How does a small helical protein grip a surface where hydrophobic side chains lie among charges of both signs? That is the problem posed by this site on a phage-related protein from Bacillota. A binder must cover the nonpolar groups while accommodating the lysines, arginine and glutamates around them.

Target sequence: MYKIKYYAKNNKSPVIEFIKKQSAKEKAKILREIELLEEFGLFLGMPHLKKLKGYDDLWELRIKHSSNIFRVFFLNYQDGIFVLLHIFKKKSNKTPQREIDIALNRLNSIK

Starting design, a 79-residue minibinder: NKKLKDAKELLRPILRLIIKLVQNPDEDPERHKDFKEILINMIVEFIKLVKQLSKSDLKKVEKEFIKTAKDLIEEIASQ

All structures and outcomes here are predictions from a model, and none has been checked by experiment. Each variant makes one substitution in the template, meaning the best design so far. The first template is the starting design, which meets the target mainly through its first two helices.

How would you characterise the impact of M42Y, in binder helix 2, on the bound state?

Result: The bound state is predicted to be greatly destabilised. M42 rests against target K27, A28 and L31, and with tyrosine there the binder cannot be placed reliably. A flexible methionine can mould itself to the target helix, whereas a rigid aromatic ring is probably too bulky.

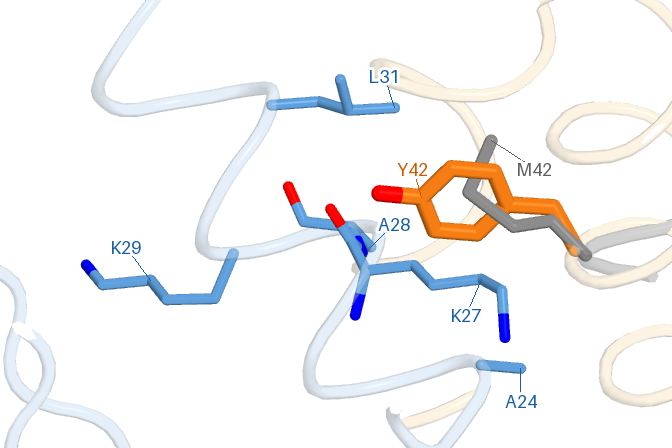
M42Y overlaid on the template's pose, with the old side chain gray, the new one orange and target residues, including K27, A28 and L31, blue. Here and below, any dashes link polar atoms that lie close in one sampled model; the text goes by what most predictions agree on, which may be fewer bonds.

Is binding to the target increased, decreased or unchanged by F35Y, also in helix 2?

Result: Sharply decreased, in the prediction. Binder F35 nestles against target Y6 and I16, but the variant has no dependable binding mode. Tyrosine adds only a hydroxyl, which suggests that this hydrophobic patch lacks either room or a hydrogen-bonding partner for it.

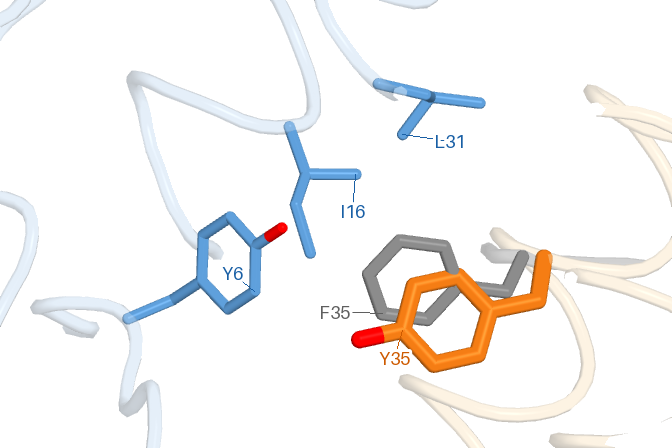
F35Y beside target Y6, I16 and L31.

Does the I38Q variant gain or lose affinity compared with the template?

Result: It loses a great deal of predicted affinity. I38, on binder helix 2, lies against target K20 and K27, and glutamine leaves the complex without a well-defined arrangement. Lysines have long hydrocarbon stems, which plausibly suit isoleucine better than a polar amide.

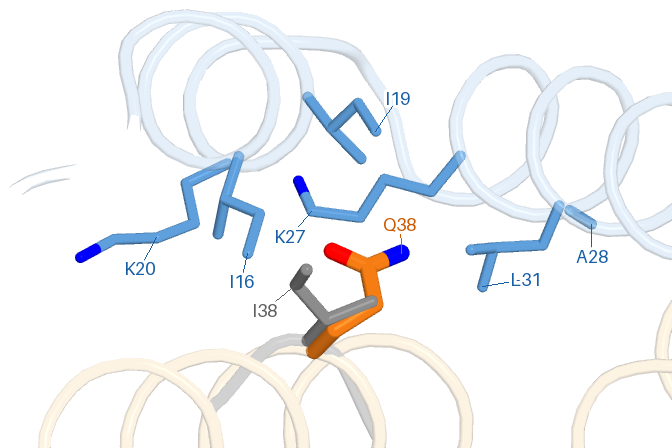
I38Q overlaid on the template's pose, near target I19, K20 and K27.

Does D34S, in helix 2, damage binding to the target?

Result: It does; modelled binding suffers. Binder D34 touches target I16 and forms a salt bridge with target K20, though it sits near the like-charged E17. Serine trades these contacts for a hydrogen bond to E17. Among other shifts, binder R31 loses its hydrogen bond to the backbone of target N11 and meets I16. The gains apparently do not repay the lost bridge and packing.

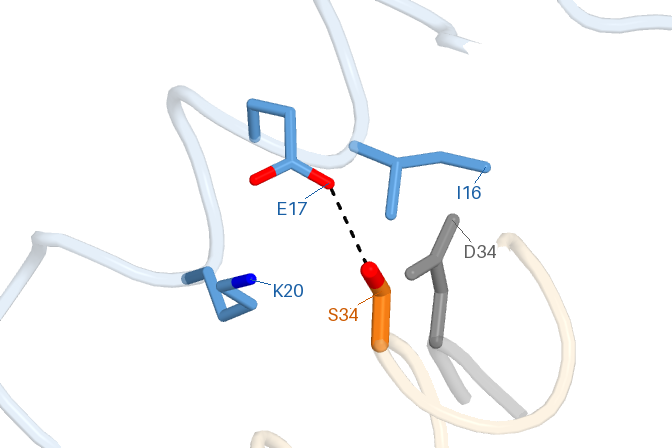
D34S with target I16, E17 and K20.

What does F35I do to the stability of the bound state?

Result: The computed bound state is strongly destabilised. Without the binder's phenyl ring against target Y6 and I16, no trustworthy complex emerges. Isoleucine is hydrophobic too, but shorter and branched, so reach and shape seem to matter here as well as nonpolar character.

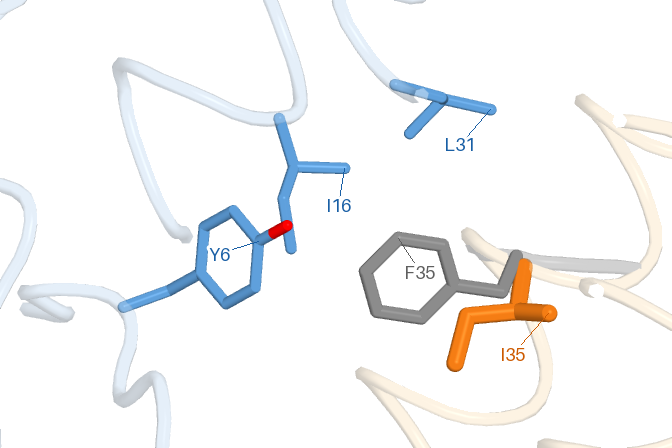
F35I overlaid on the template's pose, with target Y6, I16 and L31.

Would you classify binding after D6Q, in helix 1, as increased, decreased or unchanged?

Result: Decreased, by a wide predicted margin. Binder D6 lies against target K25 and forms a salt bridge with it. Glutamine keeps the touch but loses the charge pairing, and binder N41 stops packing against target K27. Binder K2 is no longer close to the like-charged K25, but that relief appears small beside the loss of the bridge.

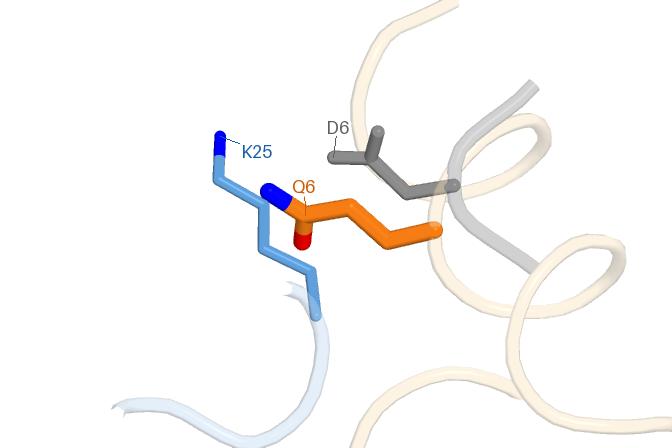
D6Q next to target K25.

Is affinity gained or lost when the binder's helix 1 carries K20Y?

Result: The variant is predicted to lose affinity. Neither lysine nor tyrosine makes a persistent target contact here, so direct contacts do not explain the result. Farther away, binder E30 and R31 lose their contacts with target N11 while R31 gains one with target I16, hinting at an indirect effect.

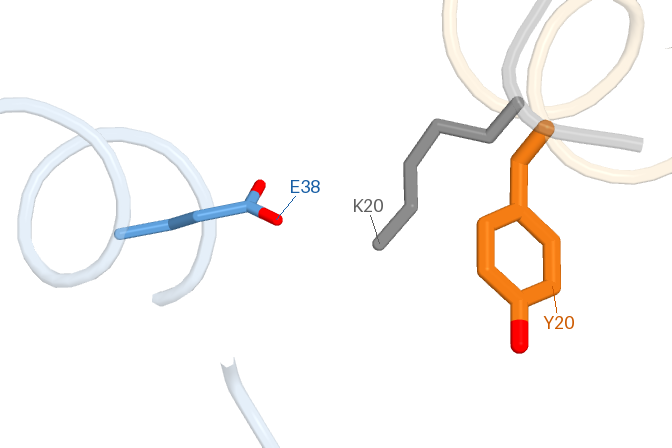
Binder K20Y with target E38.

Does R16N, in helix 1, harm binding to the target?

Result: It doesn't; predicted binding improves. Binder R16 forms salt bridges with target E35 and E38. Asparagine gives up both while still touching E35, and binder R31 gains contact with target I16. The contacts offer no clear explanation, though binder R12 already pairs with E35, and a second flexible arginine may cost more to immobilise than it returns. R16N is carried forward into the template.

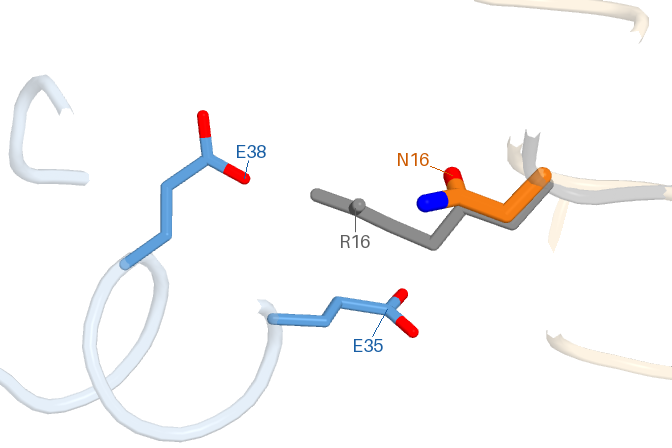
R16N alongside target E35 and E38.

How does E30K, in helix 2, affect the bound state?

Result: The modelled bound state is stabilised. In the template, binder E30 only grazes target N11. Lysine settles against N11 and makes a salt bridge with target E17, an attraction that seems to outweigh its closeness to the positive target K20. The template now carries R16N/E30K.

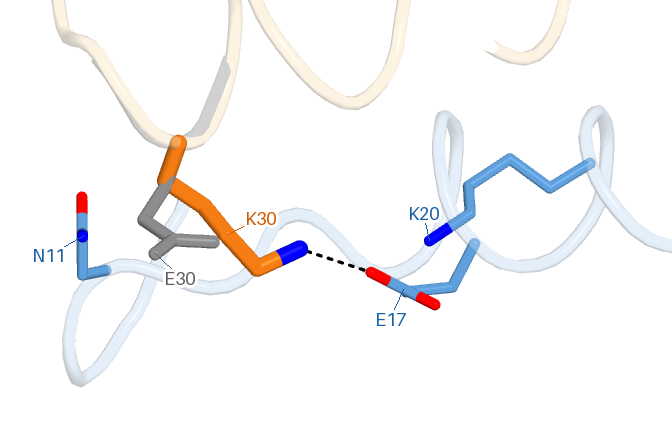
E30K with target N11, E17 and K20.

On this template, does D34S increase binding, decrease it or leave it unchanged?

Result: Predicted binding is greatly decreased. Serine again exchanges packing and the salt bridge to target K20 for a hydrogen bond to target E17. This time binder K30 also loses its bridge to E17, along with its proximity to target K20. The additional broken bridge may be why the same substitution costs more in this background.

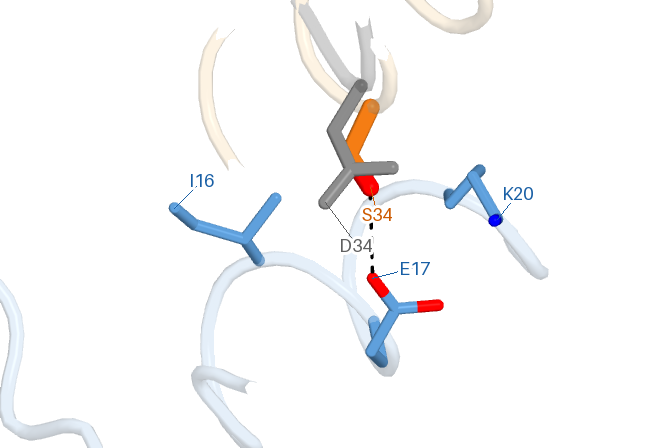
D34S among target I16, E17 and K20.

Compared with the template, does the D28A variant gain or lose affinity?

Result: It loses affinity in the model. D28, in the binder loop before helix 2, merely brushes target N11. Alanine makes no lasting contact, and binder K30 slips off N11. The aspartate may help position the loop and that lysine, contributing more than its own contact suggests.

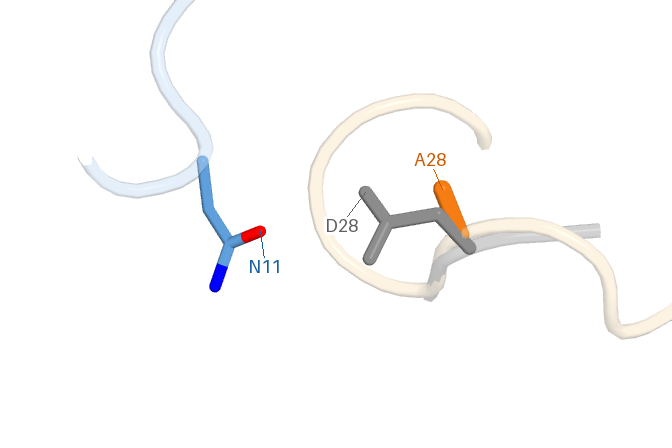
D28A near target N11.

Is binding damaged by D34Q?

Result: It is; binding is expected to suffer badly. With the binder's partner for target K20 neutralised, no reliable bound arrangement is found. Both serine and glutamine remove the like charge near target E17, yet both fare worse, which points to the value of a short acidic side chain here.

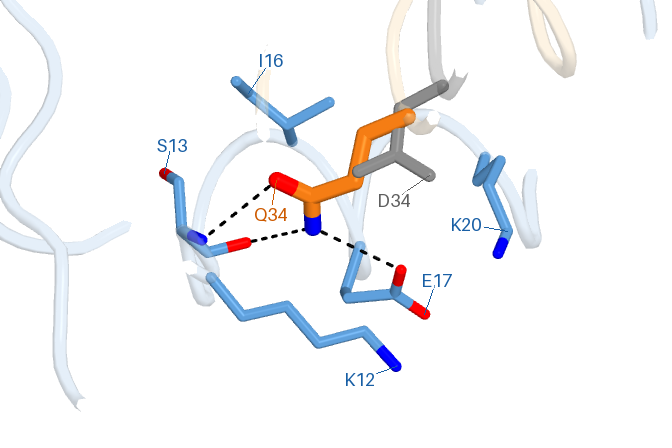
D34Q with target residues including I16, E17 and K20.

How would you describe the bound state after F35K?

Result: It is severely destabilised, according to the prediction. Lysine replaces the ring that meets target Y6 and I16, and the binder's placement becomes uncertain. Burying a charge on this patch is probably costly, and, like tyrosine and isoleucine, lysine cannot supply a flat, wholly nonpolar ring.

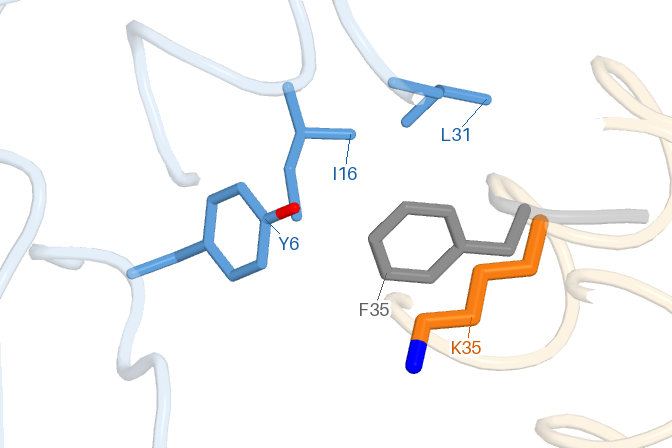
F35K overlaid on the template's pose, beside target Y6, I16 and L31.

Is the effect of R31I, in helix 2, best classed as increased, decreased or unchanged binding?

Result: Predicted binding is about unchanged. In this template, binder R31 hydrogen-bonds to the backbone of target Y6 and leans on target I16. Isoleucine keeps only the I16 contact, while binder D28 settles against target N11. The hydrogen bond therefore looks dispensable, or is offset by packing. The template keeps R31.

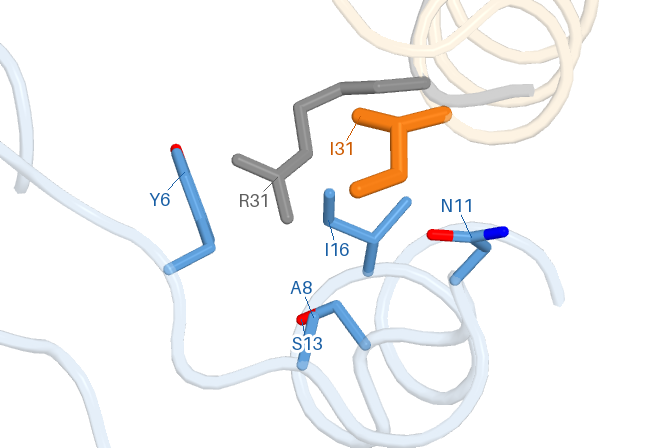
R31I with target residues including Y6, N11 and I16.

Does I38Y bring a gain or a loss of affinity relative to the template?

Result: A large loss is predicted. Binder I38 now fits among target I19, K20 and K27, and the tyrosine variant finds no convincing way to dock. Taken with I38Q, this suggests a space that needs a side chain both compact and nonpolar.

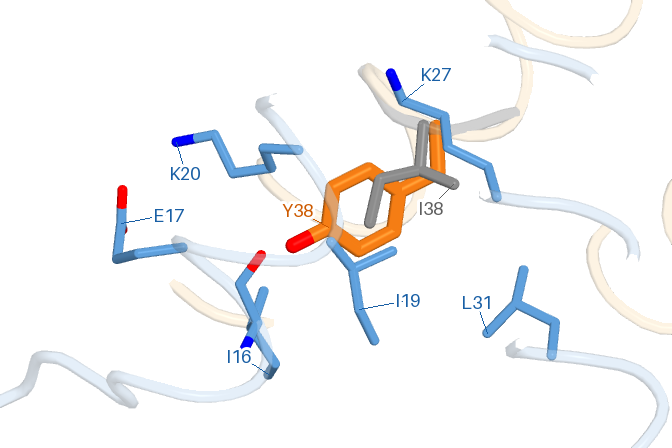
I38Y overlaid on the template's pose, among target I19, K20 and K27.

Would M42A impair binding to the target?

Result: It would; computed binding suffers heavily. Alanine removes most of the binder side chain that spans target K27, A28 and L31, and the complex is no longer well defined. If tyrosine overfills this spot, alanine probably leaves it underfilled.

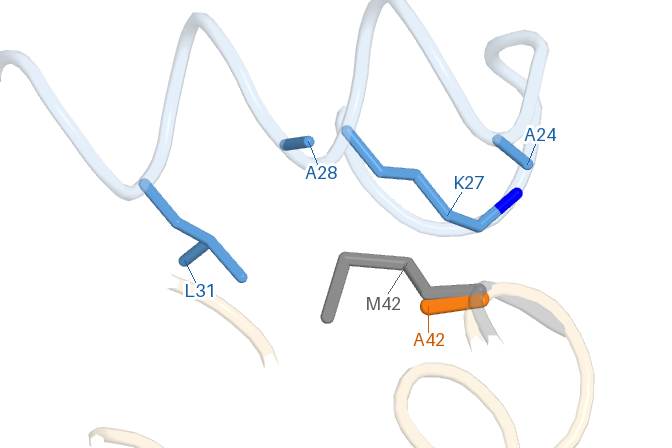
M42A overlaid on the template's pose, with target A24, K27, A28 and L31.

Which design is best overall? It is R16N/E30K, which is predicted to bind far better than the starting design and has a confidently modelled interface.

Final sequence: NKKLKDAKELLRPILNLIIKLVQNPDEDPKRHKDFKEILINMIVEFIKLVKQLSKSDLKKVEKEFIKTAKDLIEEIASQ

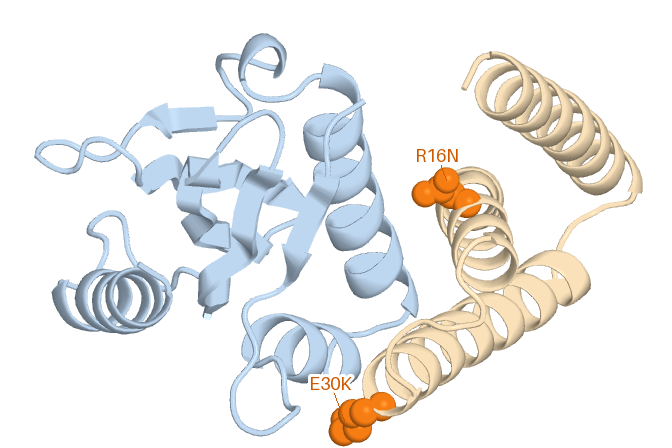
The whole final complex, with the target pale blue, the binder pale orange and the side chains changed by R16N/E30K as orange spheres.

What does this target want from a binder? The predictions favor a closely fitted hydrophobic face on binder helix 2: phenylalanine at 35 against target Y6 and I16, isoleucine at 38 among target I19, K20 and K27, and methionine at 42 across target K27, A28 and L31. Every replacement tried at these positions is strongly disfavored, even the addition of a single hydroxyl.

Around that face, the predictions favor particular charge pairs: binder D6 with target K25, binder D34 with target K20, and binder K30 with target E17, perhaps supported by D28 in the binder's loop. Salt bridges are not always beneficial, however, since a small neutral asparagine is preferred to arginine at binder position 16. Position 31 accepts either arginine or isoleucine, both of which reach target I16, and binder position 20, which pairs with target E38 in the final model, does better as lysine than as tyrosine. The changes to avoid, on these predictions, are enlarging, shrinking or adding polarity to the hydrophobic face, and neutralising the aspartates that meet the target's lysines.